The surface considered here belongs to a sortase from Nocardioides, represented by a sequence that may be a single domain of the enzyme. It is a patch where helices, strands and loops meet, with charged side chains scattered among aromatic and aliphatic ones. The binder that covers it is a nanobody of 122 residues. All structures and binding outcomes described below are computed, and none has been measured.

The target sequence is: MPASADTSAAATKAVPSDGTPRDARLTIRAVGIHRLPVIAYRGKTDDAPGTRIQNRGIAAASNGPQGGTGPGGIGNYQVAAHRTSHGGVFRHTPSLHRGDKVIVDVRRWRYVYVVKKTRWVSFRSAKSLRAQRAEVPGHPGQKATRAYITISTCATPEDHARGNYWTDSLGNPEHRIDKVGVLVARLPNPFWKPQQR

The starting nanobody is: QVQLQESGGGLVQAGGSLRLSCAASGTISSILSMGWYRQAPGKEREFVATILINGSTLYADSVKGRFTISRDNAKNTVYLQMNSLKPEDTAVYYCAVPPWVPGSDTELDDYWGQGTQVTVSS

Backbone model:
């Protein structure tokens, strides 16, 4: 029996969620992330509330007018975590390649995204920030018809290697490395336990 | 810009071994990791192994215990030692390096090699 043959043939099609913000678990095997907690909150990427969540050594998912959608939802599910501090759980996410899978488990569903592109984001550019936070990542003003994920982390080592030691008032470097994925499947969550009566 | 050259593929009997190489050249000062992927006919490309900048290694479940990734930093070369090969390992093997260091808010492409064929006969 083939080692890899059963996943795409058995998978439920890319059925988006209703976009409700919810806490979730993140798995990205290509960079050694396994069931990392993702805490939903109202805000925008890398604001103070999101930073407090990230300081727990976990990921934060912003939602609201300048935030994103919930897990599996049409729009931009924006997930951020620290690169080098507080355990650096996104230390290796810049190593993701096109085709790598990003798995988000929430309640009874497993949402599978596939990485499509990398974006270099400057927090010193309002245009760059609007593009990061847009419904369609990179395309502000375009209405989303697909479910996207943005996996975002600080580019501190890359900025420093280029002589860029600028920081904002929260101590963040200028740049982010974002991995953008598109939802390709919804599967049953293998960790979901049916309610006992 | 980075250029990747795979080598070491070929035909081998089940149970045999092969060692793939991936040499990187060009503007390489910011390589974060190097990874191996494979694609069998009619299938999607799948992750095989990666070696991260700090030397940590990660493997797909289907190859754990049989494949070993390693790096020679002096040569900017990554190796994939493939032992106990099975017919299911038959595929084109690609190495990849994630993009690094742009100065703008633009879409970036990964760097991929041309691939090397591995065929495992029974």
């Amino acid at each position: 029996m083939p080692a890899s043959a059963d996943t795409s043939a058995a998978a439920t099609k890319a059925v988006p969620s209703d976009g409700t913000p919810r806490d979730a678990r993140l798995t990205i095997r290509a960079v050694g992330i396994h069931r990392l907690p993702v805490i939903a909150y109202r805000g925008k990427t890398d604001d103070a509330p999101g930073t407090r969540i990230q300081n727990r050594g976990i990921a934060a998912a912003s939602n609201g007018p300048q935030g994103g959608t919930g897990p599996g939802g049409i729009g931009n599910y924006q997930v951020a975590a620290h690169r080098t501090s507080h355990g650096g759980v996104f230390r290796h996410t810049p190593s993701l390649h096109r085709g790598d899978k990003v798995i988000v488990d929430v309640r009874r569903w497993r949402y599978v995204y596939v990485v499509k592109k990398t974006r270099w984001v400057s927090f010193r550019s309002a245009k760059s920030l609007r593009a990061q936070r847009a419904e369609v990542p990179g395309h502000p003003g375009q209405k989303a018809t697909r479910a996207y994920i943005t996996i975002s982390t600080c580019a501190t080592p890359e900025d420093h290697a280029r002589g860029n030691y600028w920081t904002d008032s929260l101590g963040n470097p200028e740049h982010r490395i974002d991995k953008v994925g598109v939802l390709v499947a919804r599967l049953p969550n293998p960790f979901w336990k049916p309610q006992q009566r | 810009q980075v250029q990747l050259q795979e080598s070491g593929g070929g035909l081998v009997q089940a149970g045999g071994s092969l060692r793939l190489s991936c040499a990187a050249s060009g503007t390489i000062s910011s390589i974060l990791s190097m990874g191996w992927y494979r694609q069998a006919p009619g299938k999607e490309r799948e992750f095989v192994a990666t070696i991260l900048i700090n030397g940590s290694t990660l493997y797909a479940d289907s190859v754990k215990g049989r494949f070993t990734i390693s790096r020679d930093n002096a040569k900017n070369t990554v190796y994939l030692q493939m032992n106990s090969l099975k017919p299911e390992d038959t595929a084109v093997y690609y190495c990849a390096v994630p993009p690094w260091v742009p100065g703008s808010d633009t879409e970036l492409d990964d760097y991929w090699g041309q691939g090397t064929q591995v065929t495992v006969s029974s």

Each round applies one or more mutations to the current lead, the best design up to that point, and compares the variant with it. The first lead is the starting nanobody, which the model cannot place on the target with confidence.

The first round changes the binder's third complementarity-determining loop, CDR3. Following T106V, predicted binding to the target is essentially unaltered. The backbone of Val106 forms a hydrogen bond with the backbone of Trp120, in a target strand, although there is no reliable picture of Thr106 for comparison. Valine replaces a hydroxyl with a methyl group while keeping threonine's branched shape, which suggests that polarity is not the limiting property here. The starting design remains the lead.

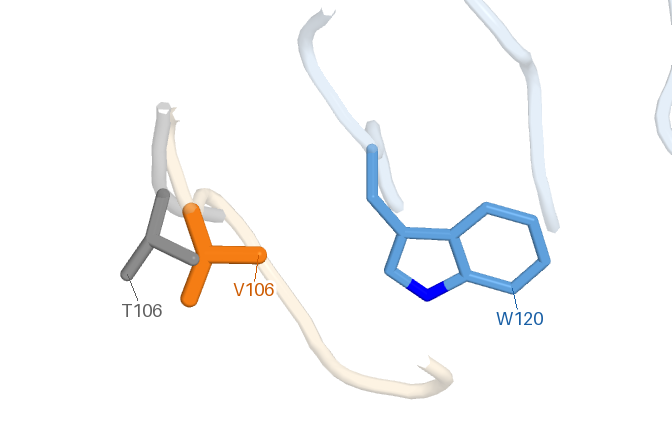
The T106V site with target Trp120, showing the old side chain in gray, the new one in orange and the target in blue. Throughout, dashed lines are the polar contacts of just the one model drawn; a bond that most other predictions lack is treated as absent in the text.

Once T106G is introduced in the second round, the nanobody is predicted to become a tighter binder. Gly106 makes the same main-chain hydrogen bond to target Trp120 that valine does, so that bond alone cannot account for the gain. Threonine and valine both branch close to the backbone, whereas glycine has no side chain and may let the loop settle against the strand with less strain. T106G is carried forward.

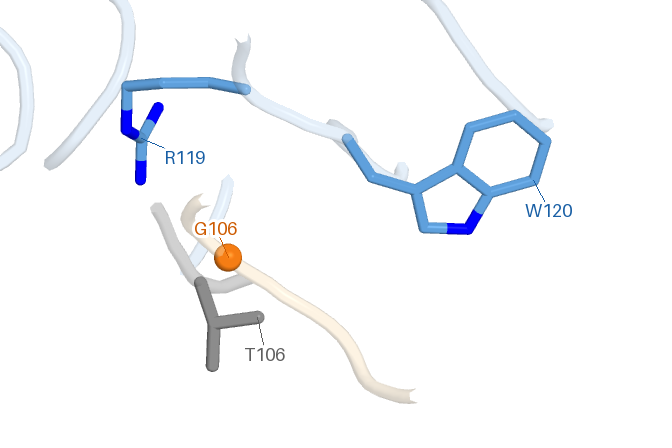
The T106G site with target Arg119 and Trp120.

The third round moves to CDR2, where it seems from the prediction that the L58G variant binds less strongly than the current lead. Leu58 rests against target Val31 and Gly32, and without its side chain the nanobody no longer has a well-defined placement. Lost nonpolar contact, a more flexible backbone, or both could be responsible. Leucine is retained.

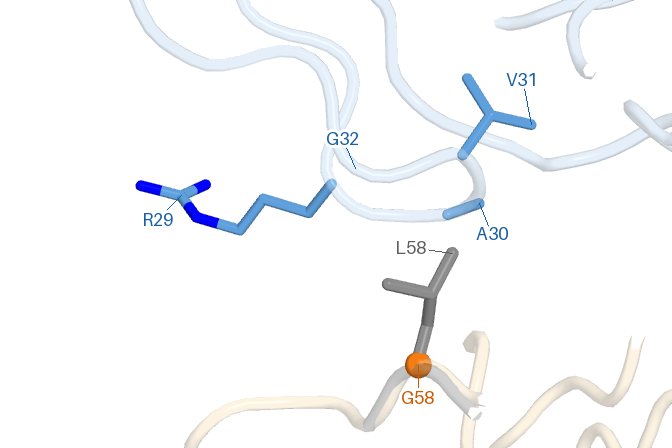
The L58G variant laid onto the earlier design's pose, with target Arg29, Ala30, Val31 and Gly32.

The fourth round combines A96H, G106Y and D110L, all in CDR3. Should these mutations be made, recognition of the target is expected to deteriorate. In the lead, Ala96 lies against target His97, Gly106 pairs with the backbone of target Trp120, and Asp110 touches target His97 while hydrogen bonding to the backbone of target Arg98. The variant cannot be positioned reliably. Histidine and tyrosine may crowd sites held by small residues, and leucine cannot supply a side-chain hydrogen bond, but the loss cannot be assigned to any one change. None is kept.

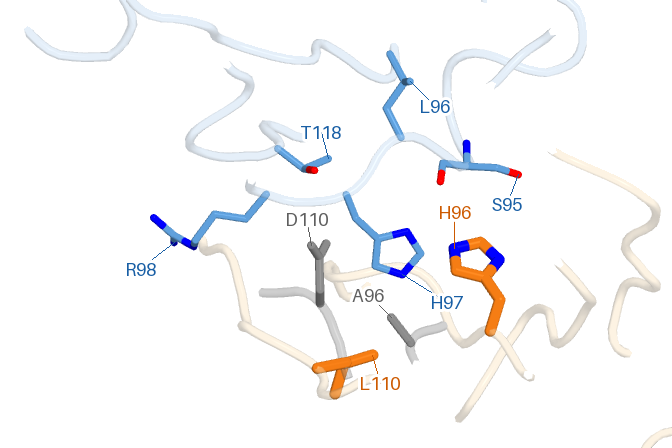
The D110L and A96H sites with target Ser95, Leu96, His97, Arg98 and Thr118.

In the fifth round, the model suggests that D110E leaves affinity about where it was. Glu110 preserves the contact with target His97 and the bond to the backbone of target Arg98, and its longer side chain also lies against that arginine. The nanobody shifts, bringing its Pro102 to target Arg162 and its Asp105 to target Ser128. In exchange, binder Ser33 loses a hydrogen bond to target Ser95, and binder Tyr37 and Leu58 lose packing against target Asp100 and Gly32, respectively. These changes apparently offset one another, and the lead keeps aspartate.

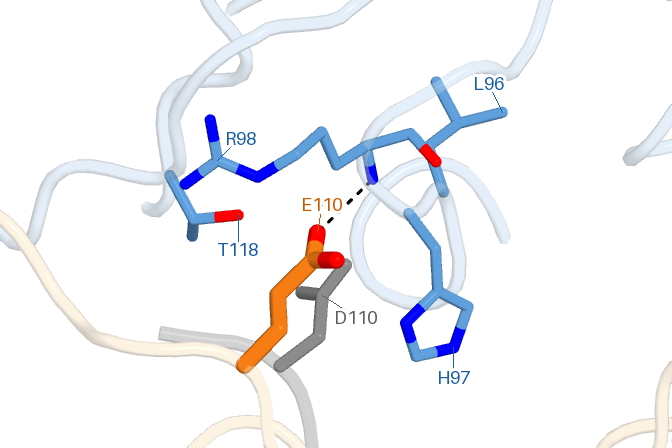
The D110E site with target Leu96, His97, Arg98 and Thr118.

Carrying L52K, the CDR2 mutation of the sixth round, the modelled complex appears less stable than that of the current lead. Leu52 sits against His92 in a target helix, whereas the lysine variant finds no convincing orientation. A plausible reading is that a compact hydrophobic group suits this surface better than a long, charged one, which is costly to withdraw from water. The mutation is set aside.

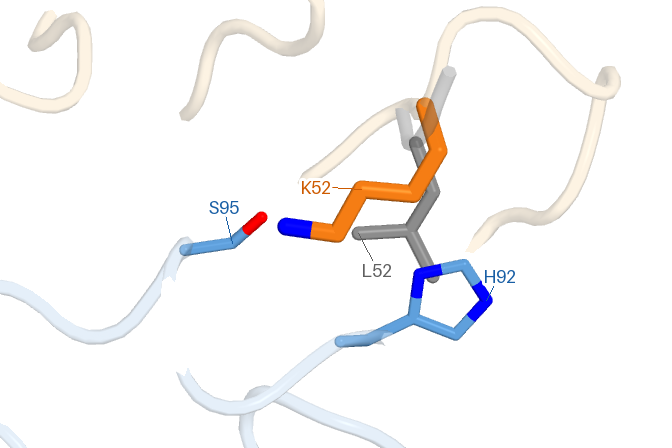
The L52K variant laid onto the earlier design's pose, with target His92 and Ser95.

The seventh round returns to CDR3. Following P98M, predicted binding is greatly enhanced. Pro98 contacts target Ser95 and His97, while Met98 lies against Thr118 in a target strand, a residue that binder Pro99 now releases. Elsewhere, binder Leu32 gains contact with target Pro94, binder Leu58 reaches target His92, and binder Ser33 trades its hydrogen bond to target Ser95 for packing. Methionine both frees the backbone from proline's ring and supplies an adaptable nonpolar side chain, and either effect may help the loops seat themselves. The variant becomes the current lead.

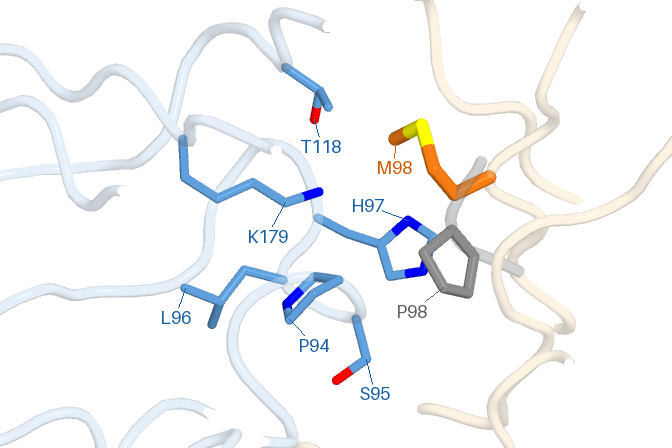
The P98M site with target Pro94, Ser95, Leu96, His97, Thr118 and Lys179.

Once S33P is introduced into CDR1 in the eighth round, the nanobody is predicted to become a much weaker binder. Ser33 lies against target Ser95, but Pro33 holds no consistent contact. The effect spreads, as binder Leu32 parts from target Pro94 and Glu158, and binder Met98 from target Thr118. Proline probably imposes a backbone shape that displaces its neighbours, undoing some of the packing that accompanies P98M. Serine stays.

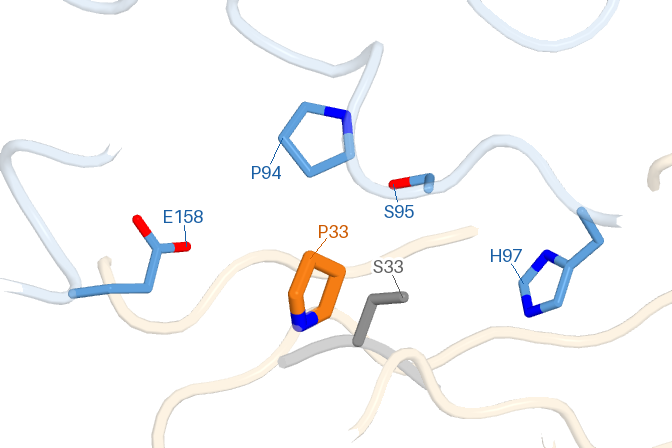
The S33P site with target Pro94, Ser95, His97 and Glu158.

In the ninth round, it seems from the model that the CDR3 variant V97D binds far less strongly than the current lead. Valine and aspartate alike only graze target His97. Binder Tyr37 gains a hydrogen bond to that histidine while binder Asp110 loses one, and the salt bridge between binder Asp109 and target Arg98 disappears. Because the direct contact hardly changes, Val97 may serve mainly to support the loop, a role poorly suited to a charged group. The mutation is discarded.

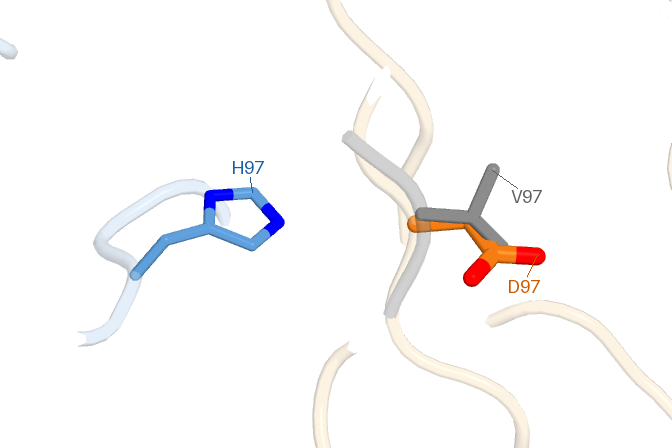
The V97D site with target His97.

The tenth round concerns D105Y, also in CDR3. Should it be made, recognition of the target is expected to continue largely unaltered. Asp105 only brushes target Trp120, Ser125 and Ser128, whereas Tyr105 presses against these and against target Val121 and Ser122. Binder Ser104 also gains a backbone hydrogen bond to target His175. The contacts do not explain why this broader footprint brings no predicted benefit, and the lead is unchanged.

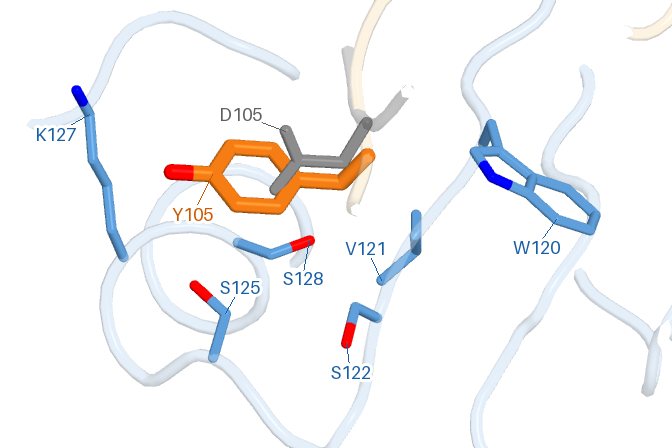
The D105Y site with target Trp120, Val121, Ser122, Ser125, Lys127 and Ser128.

The eleventh round joins L58N in CDR2 with V101N and D110E in CDR3, and the model suggests that together they leave affinity higher than before. Asn58 keeps leucine's contact with target His92 but exchanges packing against target Val31 for a hydrogen bond to the backbone of target Ala30, a natural partner for an amide. Asn101 lightly touches target Trp120, where Val101 has no lasting contact. Glu110 retains aspartate's packing against target His97 and Arg98 and its bond to the Arg98 backbone, but gives up the hydrogen bond to His97.

The neighbouring contacts rearrange as well. Binder Ser33 leaves target Ser95 to hydrogen bond with target His97, and binder Thr50 forms a hydrogen bond to Ser95. Binder Leu52 moves from target His92 to target Pro94, which binder Leu32 releases. The new polar contacts may underlie the gain, but no mutation can be credited individually, and D110E alone makes little difference on an earlier lead. All three are carried forward.

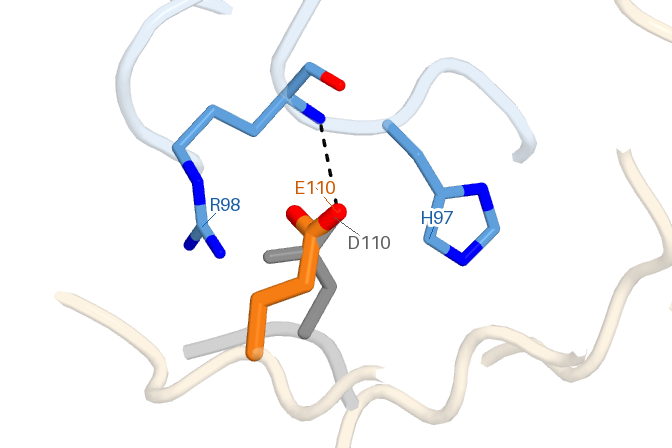
The D110E site with target His97 and Arg98.

Carrying L108P, the CDR3 mutation of the twelfth round, the computed complex appears less stable than that of the current lead. Leu108 both lies against target Thr118 and forms a main-chain hydrogen bond with it. Pro108 touches target Thr118 and Trp120 but loses the bond, consistent with proline's lack of an amide hydrogen. Binder Pro102 also loses its backbone bond to target Trp120 and its contact with target Arg162. New packing by binder Ser33, Ile53 and Asn58 does not compensate, which suggests that backbone pairing with this strand matters more. Leucine is kept.

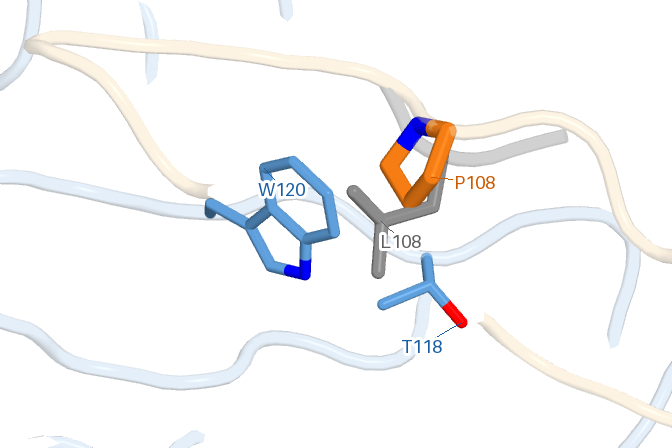
The L108P site with target Thr118 and Trp120.

Following T57I in the thirteenth round, predicted binding is much the same. This CDR2 position makes only glancing contact with target His92, whether it holds threonine or isoleucine. It probably lies too far out on the rim for added hydrophobicity to count, and the lead retains threonine.

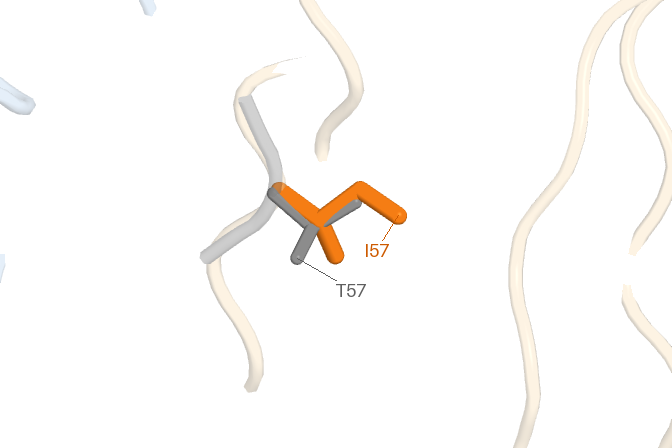
The T57I site, with no target residue close enough to be drawn.

Once I53R is introduced into CDR2 in the fourteenth round, the nanobody is predicted to be neither a tighter nor a weaker binder. Ile53 skims target Glu158, and although arginine could in principle pair with that carboxylate, Arg53 makes no persistent contact with the target. Binder Asn58 gains some packing against target Val31. The arginine presumably remains in solvent, and the mutation is not adopted.

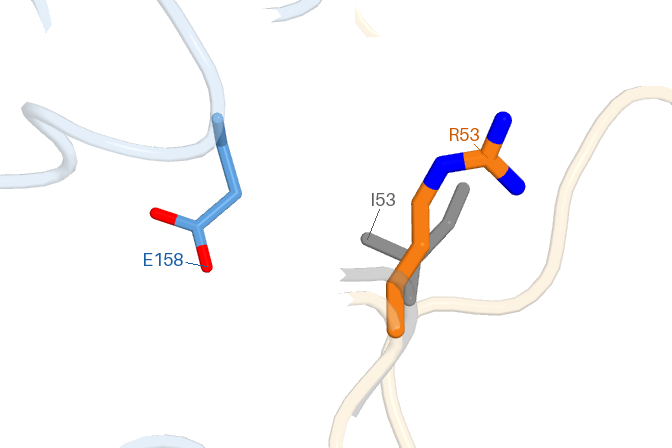
The I53R site with target Glu158.

In the fifteenth round, it seems from the prediction that the CDR3 variant M98D binds far less strongly than the current lead. Asp98 forms a salt bridge with target Lys179 in place of methionine's packing against target Thr118. The ion pair probably fails to repay the lost nonpolar contact and the cost of stripping water from a carboxylate. Since aspartate also lacks proline's ring, the result suggests that backbone freedom alone is not sufficient at this position. Methionine stays.

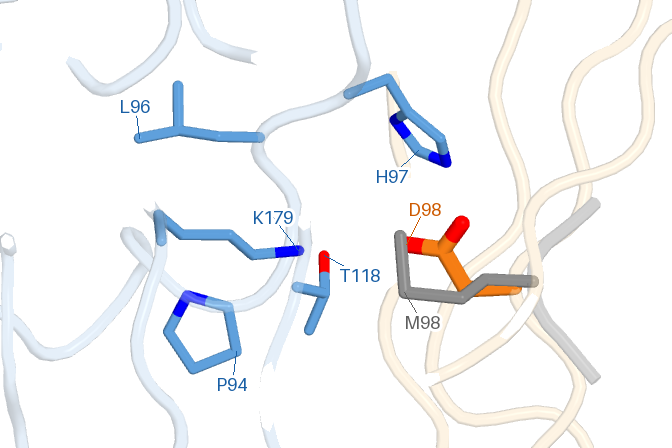
The M98D site with target Pro94, Leu96, His97, Thr118 and Lys179.

The best design overall is therefore the lead from the eleventh round, which carries L58N, P98M, V101N, T106G and D110E. It has a confidently modelled interface and is predicted to bind far better than the starting nanobody.

Its sequence is: QVQLQESGGGLVQAGGSLRLSCAASGTISSILSMGWYRQAPGKEREFVATILINGSTNYADSVKGRFTISRDNAKNTVYLQMNSLKPEDTAVYYCAVMPWNPGSDGELDEYWGQGTQVTVSS

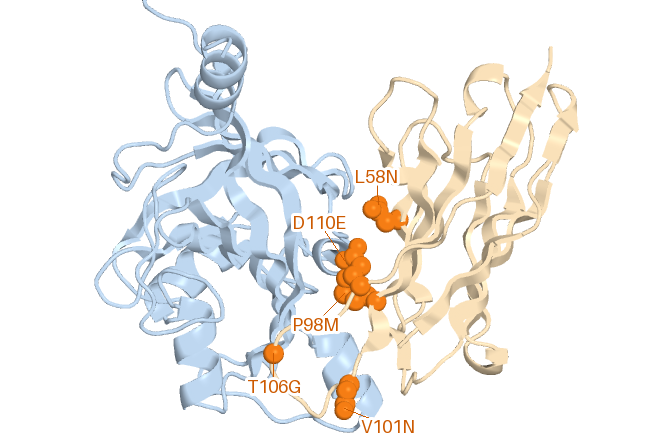
The whole final complex, with the target in pale blue, the binder in pale orange and the side chains that differ from the start as orange spheres.

Against this target, the predictions favor a CDR3 that pairs its backbone with the strand bearing Thr118 and Trp120. In the binder, that means glycine at 106, a residue such as leucine that preserves main-chain bonding at 108, and a flexible nonpolar side chain such as methionine at 98. Binder Trp100 and Pro102 cover target Trp120, while binder Glu107 and Glu44 form salt bridges with target Lys117 and Lys101, although these positions are untested. Around target His97 and Arg98, the favored binder has an acidic residue at 110, serine at 33 and alanine at 96, flanked by framework Tyr37 and Trp112. Leucine at binder position 52 suits the helical patch around target Pro94, and position 58 does best with a side chain that reaches the target loop at Ala30 and Val31, as asparagine does in the final combination.

The predictions disfavor proline at binder positions 33, 98 and 108, aspartate at 97 and 98, lysine at 52 and glycine at 58, and they show no benefit from the substitutions tried at 53, 57 and 105. On this surface, they favor intact backbone pairing and well-seated nonpolar packing over a larger footprint or a salt bridge gained at their expense.